Designing a minibinder for an Elysia integrase zinc-binding domain-containing protein

The binder covered a mostly helical surface of this Elysia protein, where hydrophobic side chains lay beside a few short strands, edged by charged and polar residues.

Target sequence: MVHQVSISEEKYKSLQEDTAKDPELNCLKSQIIQGWPENAKDVPNIIKKYWSMRDFLSIEDGLIVKNTAIIIPKSMQSLILDRLHESHQGIEKCLLKARENVFWIGMTKDVTDRVQTCSICEKNNKKSQQKESLLQHEMPS

The starting binder had 68 residues, in two helices joined by a glycine-rich loop: QSLSRSLRRRFRRKLIKLNLFFLLMLLNPGGGGGMTIEEFLEAFEKMLEEIEEEMEEMMARAKKKKKQ

The predicted pose of the binder on its target:
Amino acid sequence: MVHQVSISEEKYKSLQEDTAKDPELNCLKSQIIQGWPENAKDVPNIIKKYWSMRDFLSIEDGLIVKNTAIIIPKSMQSLILDRLHESHQGIEKCLLKARENVFWIGMTKDVTDRVQTCSICEKNNKKSQQKESLLQHEMPS
Amino acid sequence: QSLSRSLRRRFRRKLIKLNLFFLLMLLNPGGGGGMTIEEFLEAFEKMLEEIEEEMEEMMARAKKKKKQ
């Protein structure tokens, strides 16, 4: 199983390319390379949310890393969420494993939402089929 | 001091590579080949423990080698 890493060179390139194309991460990468200003107010708005963690950010082979966790471009977050929800380990264990390996702002909420939605939609949630009031509920998007 | 810092940097790089391996396996939905995500996570945790043990051993040996 570990040897299946050999098929991963294409996926690695895709991760690098998606990181470069992500407007937020492209801006963040530039900021890390040039260095941070003295005050948060001089940071571009699109990446101001990274100010508090700036000391933990680095670039490794075109990827952005927070401590040892790899920052995931927006285009790939949904796929990772889908894979994590297959684990049967519940929300807390999924978050524990994900936090050590990958990172993005809002990840905790996204993991929680995906696991709850999957449990409701796929296995036991008969209510969502019948309630047009679901069109009216304030489900965040 | 400086030797400990060098070993920590090497350990950090191993962790980043391991996290990249984990991520690439997640991104490959057919990559399990009979291994569930639970089994993969357990194998990942064992590899992490092995790296941490290796780091502790190397740090201990580096202390003994620091005799000038």

All structures and binding outcomes here were computed, and none was measured in an assay. Each design made swaps in the binder and was compared with the incumbent, the best design up to then.

1. E45D+L48M changed the second helix, where E45 formed a salt bridge with target K97 and L48 had no lasting contact. The design tied with the starting binder in silico and was not kept. D45 retained the bridge, though near the like-charged target E100, and M48 found no partner, so either acid seemed to serve.

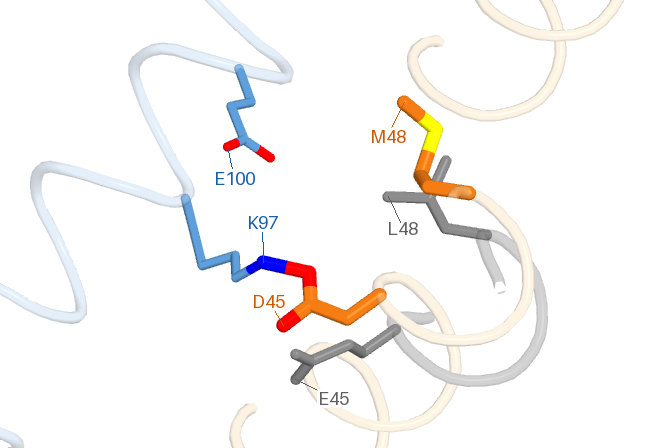
E45D+L48M with target K97 and E100; old side chains are gray, new ones orange and target residues blue. Only one of the repeated predictions is pictured each time, with dashes for its possible hydrogen bonds; only those that persist from model to model count as bonds in the text.

2. I16S+F21V+L24T altered the first helix. I16 had rested on target E60, V65 and T68, F21 on target V2, and L24 on target S8, K11 and Y12. This design was far inferior by the score, and no reliable bound arrangement emerged. Shrinking three hydrophobic side chains probably removed too much packing.

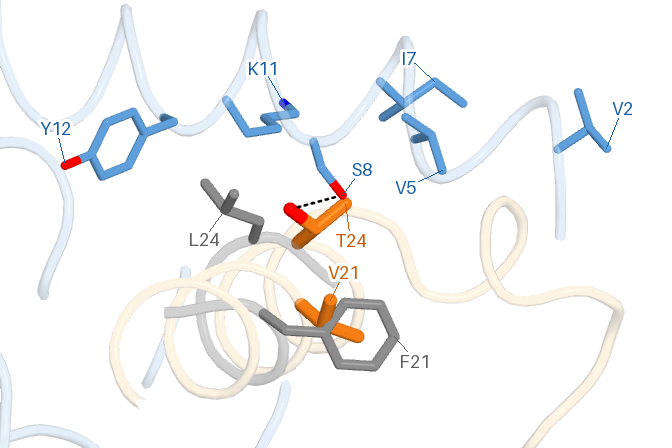
L24T and F21V with target V2, S8, K11 and Y12.

3. In R12K+F21K, the outgoing R12 had hydrogen-bonded to target S58 and the N67 backbone and paired with target E60, while F21 lay on target V2. The design outperformed the start in silico and became the incumbent. K12 lay against target N67 and K21 against target I7, and binder L27 gained a backbone hydrogen bond to target K11. These contacts did not readily explain the gain, but neither old side chain appeared essential.

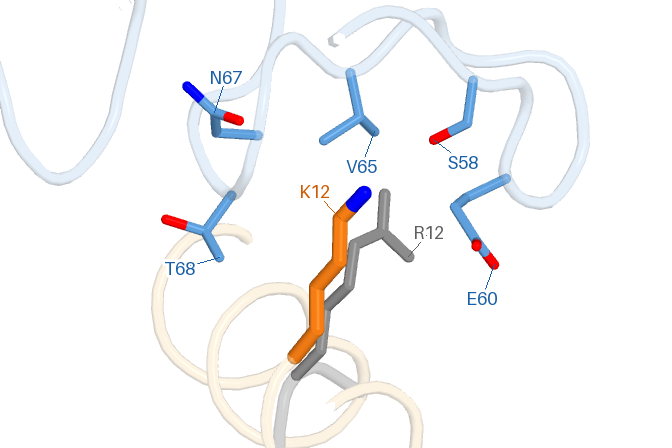
R12K with target S58, E60 and N67.

4. R13K+L20G+L41T replaced R13, which grazed target E60, L20, which sat on target Y12 and I70, and L41, which leaned on target K97. It underperformed badly in silico and could not be placed with confidence. Glycine removes packing and destabilizes helices, making L20G a suspect, though L41T may also have mattered.

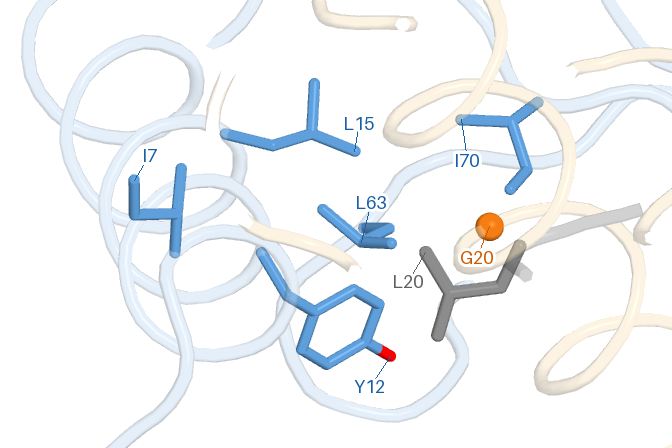
L20G with target Y12, L15, L63 and I70.

5. F40L+L48F exchanged F40, which touched target V5, and the unengaged L48. Superior by the score, it took over as incumbent. L40 only brushed target R83, and F48 target T68 and E100. However, binder L41 now reached target C94 and A98, and binder N28 made a backbone hydrogen bond with target R83. The benefit may have come indirectly, from a reseated second helix.

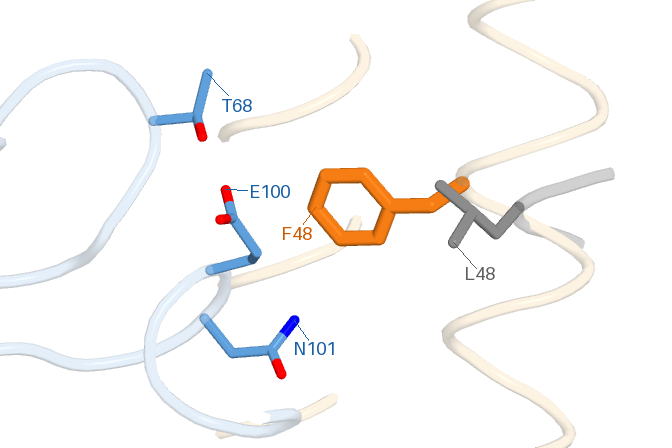
L48F with target T68, E100 and N101.

6. N28S+F48W changed the loop residue with that bond to target R83, along with the ring near target T68 and E100. The score could not separate it from the incumbent, which stayed. W48 settled on target T68, while S28 merely skimmed target K11 and R83, so a small gain may have offset a small loss.

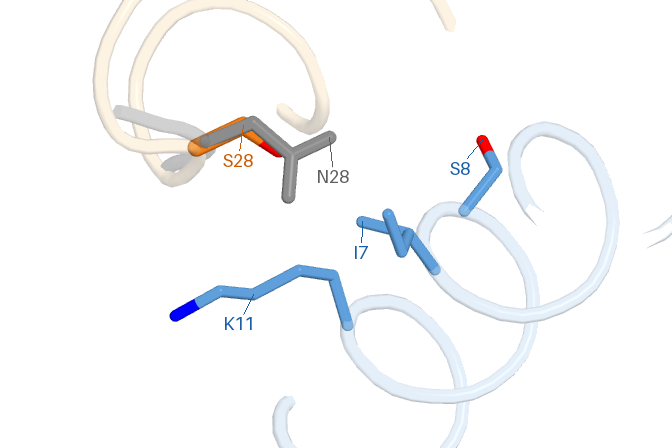
N28S with target I7, S8 and K11.

7. L20I+L27I put isomers in place of L20, on target Y12, and L27, on target M76, L79 and I80. It ran level in silico and was set aside. I20 added target L63 and I70, and I27 added target K11, but binder N28 lost its bond to target R83. These hydrophobic patches apparently accepted either branching pattern.

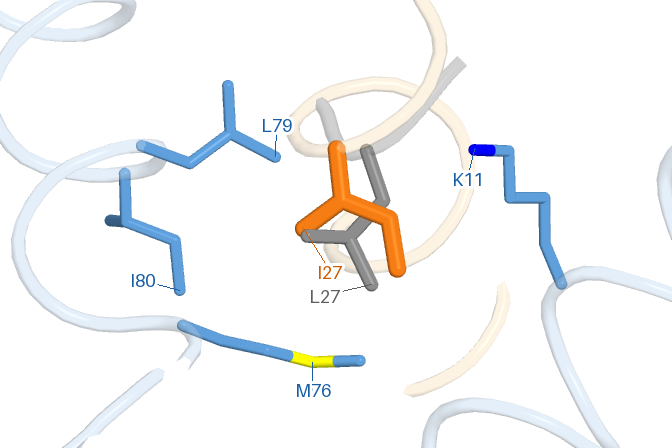
L27I with target K11, M76, L79 and I80.

8. R13Y+L24A+G31D involved R13, just touching target E60, L24, against target K11 and Y12, and G31, whose backbone bonded to target R83. The result was inferior by the score. Y13 stayed marginal, A24 reached only target I7, and D31 had no stable partner. Binder M25 and N28 also lost backbone bonds to target R83, so reduced packing and a disturbed loop were both plausible causes.

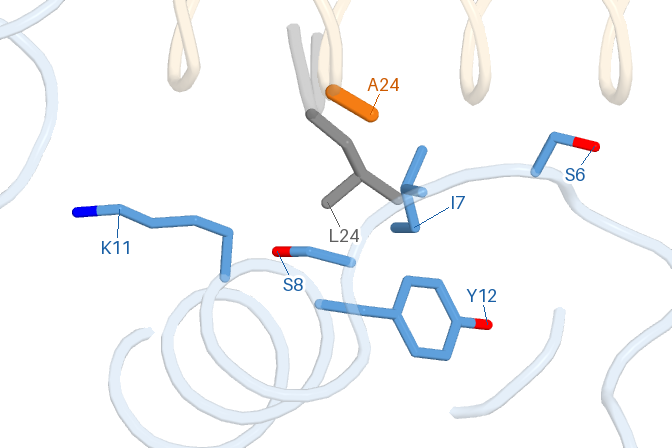
L24A with target I7, S8, K11 and Y12.

9. L15N+I16N introduced amides where L15 covered target T68 and I16 covered target E60, V65 and T68. In silico it fell far below the incumbent, with no trustworthy model of the complex. Asparagine is costly to bury and probably could not replace the nonpolar packing over these strands.

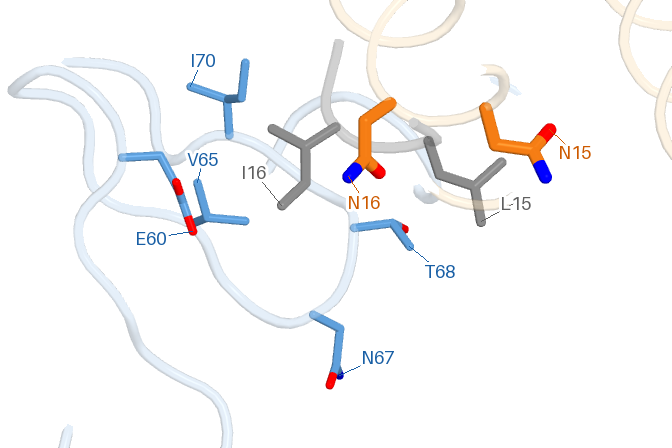
I16N and L15N with target E60, V65 and T68.

10. L15F+F44R+M55F changed L15, on target T68, and F44 and M55, neither of which held a steady contact in the incumbent. It outperformed by a wide margin in silico, and all three swaps were carried forward. F15 stayed on target T68 and F55 remained free, while R44 lay along target E100 and N101 and formed a salt bridge with E100. Binder I37 and E38 also gained contact with target S87. The new charge pair was the most obvious explanation, although no design isolated it.

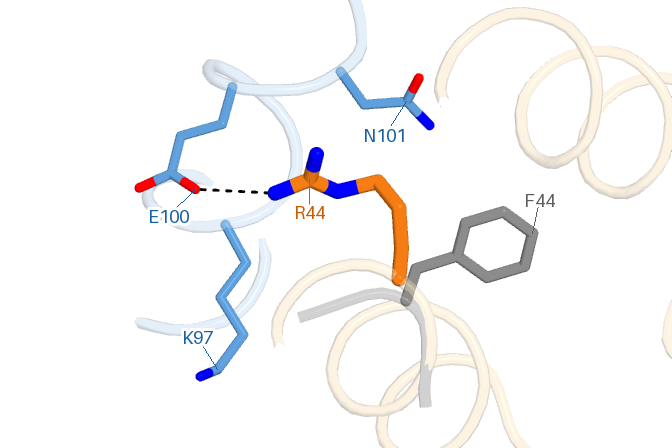
F44R with target K97, E100 and N101.

11. N28S+P29R+F48W altered N28, lightly touching target I7, K11 and R83, the contact-free P29, and F48, at the edge of target T68. This combination underperformed in silico. The new side chains made only glancing contacts, and target R83 lost its backbone bond to binder M25 and its packing with binder I37. Since the other two swaps had been neutral on an earlier incumbent, P29R was suspect, perhaps for loosening the loop or bringing positive charge toward R83.

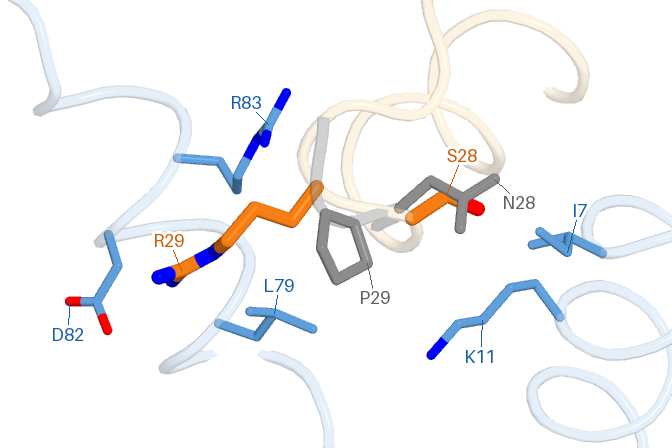
N28S and P29R with target I7, K11 and R83.

12. I16T+L41S took I16 from target E60, V65 and T68, and L41 from target C94, K97 and A98. By the score it was greatly inferior. T16 kept only target V65, and S41 only target K97. Binder K12 and N19 gained hydrogen bonds, but these apparently could not compensate for thinner packing on both helices.

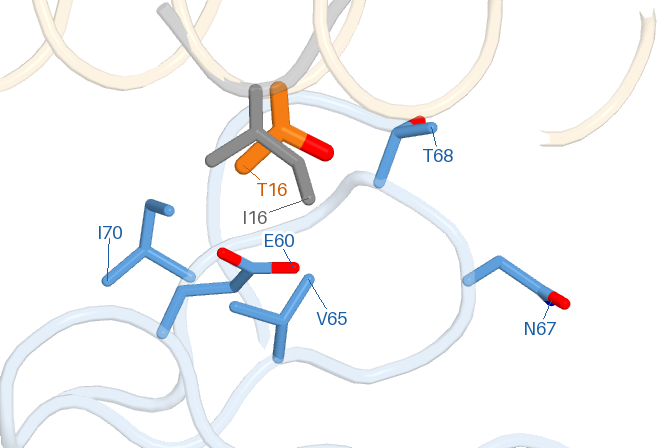
I16T with target E60, V65 and T68.

13. R9A+I16T+K63R combined the same swap at I16, over the target strands, with changes at two residues lacking steady contacts. It underperformed heavily in silico. A9 and R63 stayed unengaged, T16 again held only target V65, and binder L20 left target I70. With L41 intact, suspicion fell on position 16.

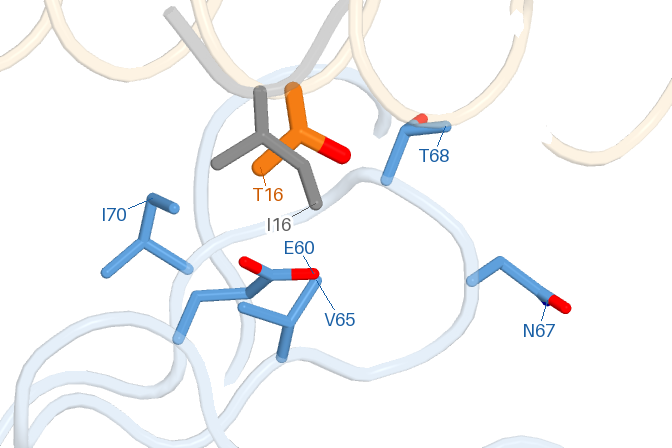
I16T with target V65, T68 and I70.

14. Q1P+I16T changed the free N-terminal residue and, again, the isoleucine on target E60, V65 and T68. The incumbent remained far superior by the score. P1 made no lasting contact, and the losses around T16 recurred. This came closest to isolating I16T, and suggested that threonine, though also β-branched, was too small or too polar here.

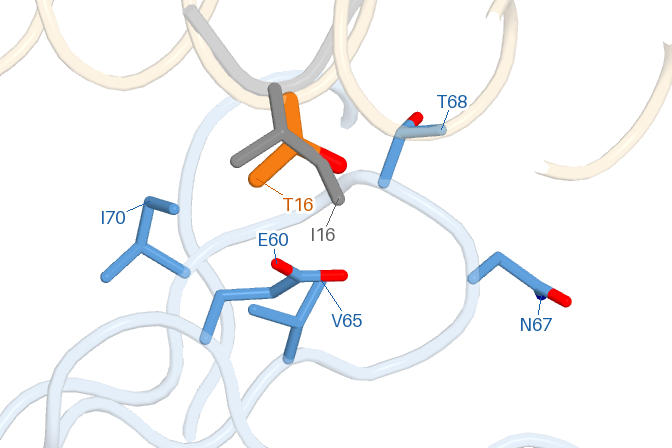
I16T with target E60, V65 and N67.

15. I16T+F22W+P29R changed that strand-covering isoleucine, F22, which brushed target N101, and the unengaged P29. Its in silico performance was much poorer. W22 packed against target N101, and R29 bridged to target E86 but lay against the like-charged target R83. T16 again touched only target V65, and the added contacts brought no rescue.

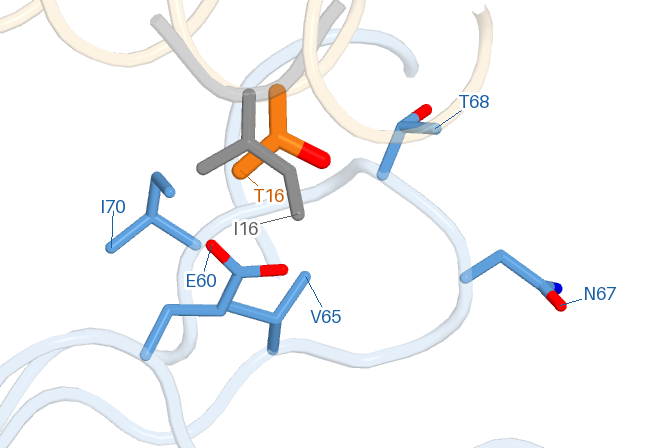
I16T with target E60, V65, T68 and I70.

16. F22W+G31E replaced two marginal residues, F22 near target N101 and G31 near target R83. It proved far inferior by the score. W22 still scarcely met target N101, and E31 hydrogen-bonded to target S8, while binder M25 and I37 lost their hold on target R83. The loop may have needed glycine's flexibility, as G31D had also hinted, but the tryptophan could not be excluded.

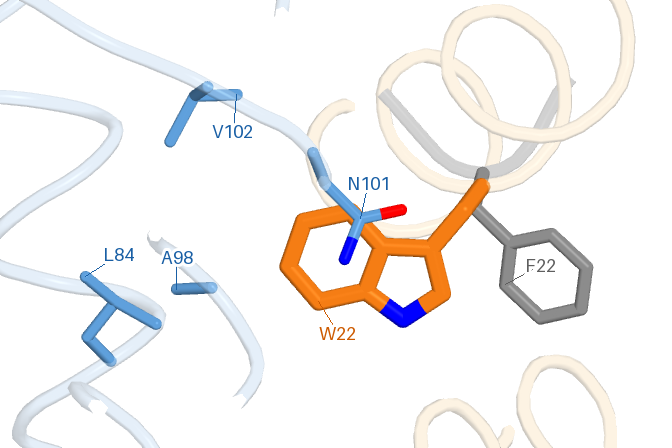
F22W with target L84, A98, N101 and V102.

17. I16T+L41S+R61E revisited I16, on the target strands, and L41, on target C94, K97 and A98, and reversed the charge of the contact-free R61. The design underperformed sharply in silico. T16 retained target V65, S41 hardly reached target K97, and E61 had no partner. Binder I37 came away from target R83 and S87, and lost packing again seemed the likely cause.

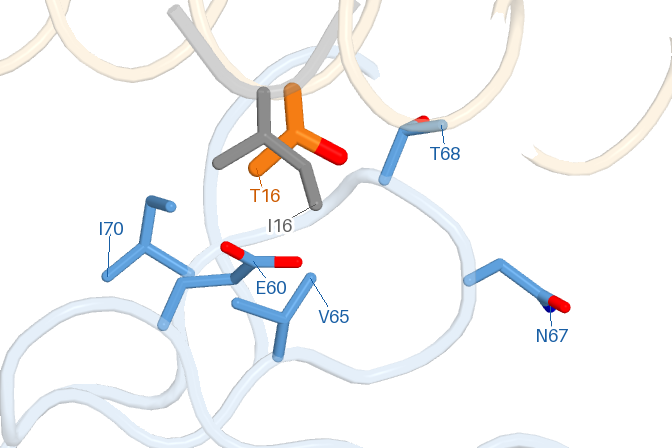
I16T with target V65, N67 and T68.

18. I37L+L41S+K67A changed I37, which spanned target R83, L84, E86 and S87, L41, on target C94, K97 and A98, and the unengaged K67. It was inferior by the score, and by a large margin. L37 shifted onto target L84, E86 and K97, S41 only grazed target K97, and A67 stayed free. Binder E38 lost its packing on target S87 and C94. With I16 intact, this implicated the second helix's own packing, without separating I37L from L41S.

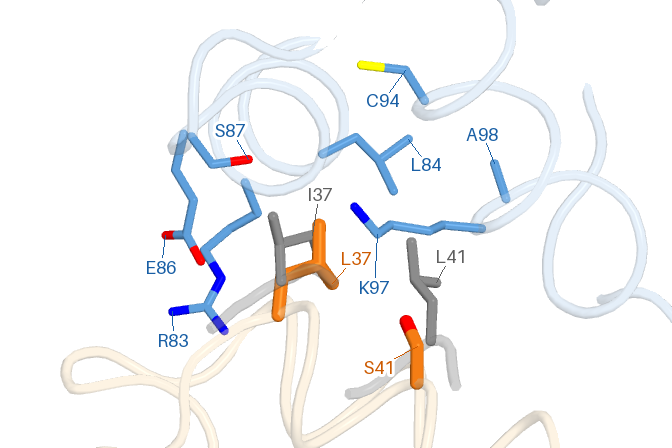
I37L and L41S with target R83, S87, C94, K97 and A98.

The best overall was design 10, carrying R12K+L15F+F21K+F40L+F44R+L48F+M55F. It was far superior to the start by the score, with a confidently predicted interface.

Final sequence: QSLSRSLRRRFKRKFIKLNLKFLLMLLNPGGGGGMTIEELLEAREKMFEEIEEEFEEMMARAKKKKKQ

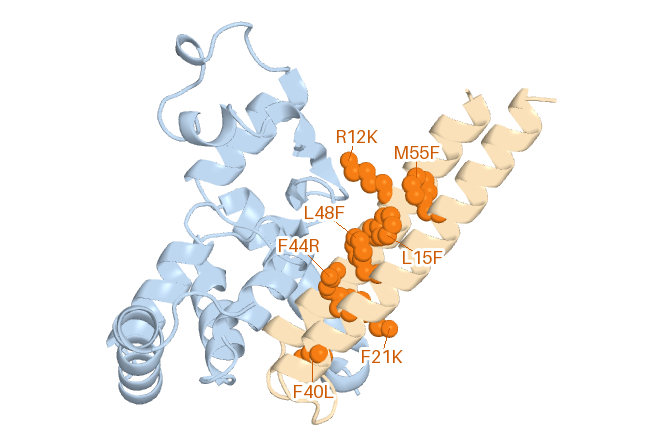
The final complex, with the target pale blue, the binder pale orange and side chains that differ from the start as orange spheres.

The predictions favored a continuous hydrophobic face on the binder's first helix. That meant isoleucine at 16 over target V65 and T68, leucine or phenylalanine at 15, leucine or isoleucine at 20 and 27, and leucine at 24 against target K11 and Y12. Binder L23, on target L15, I70, I72 and V102, and N19, bonded to the backbone of target T68 and E100, also carried the interface but were never varied.

On the second helix, the predictions favored I37 against target R83 to S87 and L41 over target C94 and A98. Complementary charges completed that face, with arginine at 44 for target E100 and acids at 42 and 45 for target K97. The swaps to avoid were small or polar residues at 16, 20, 24 and 41, and, more tentatively, arginine at 29 or an acid at 31, which accompanied lost backbone bonds to target R83. New hydrogen bonds elsewhere did not make up for lost hydrophobic packing in these models.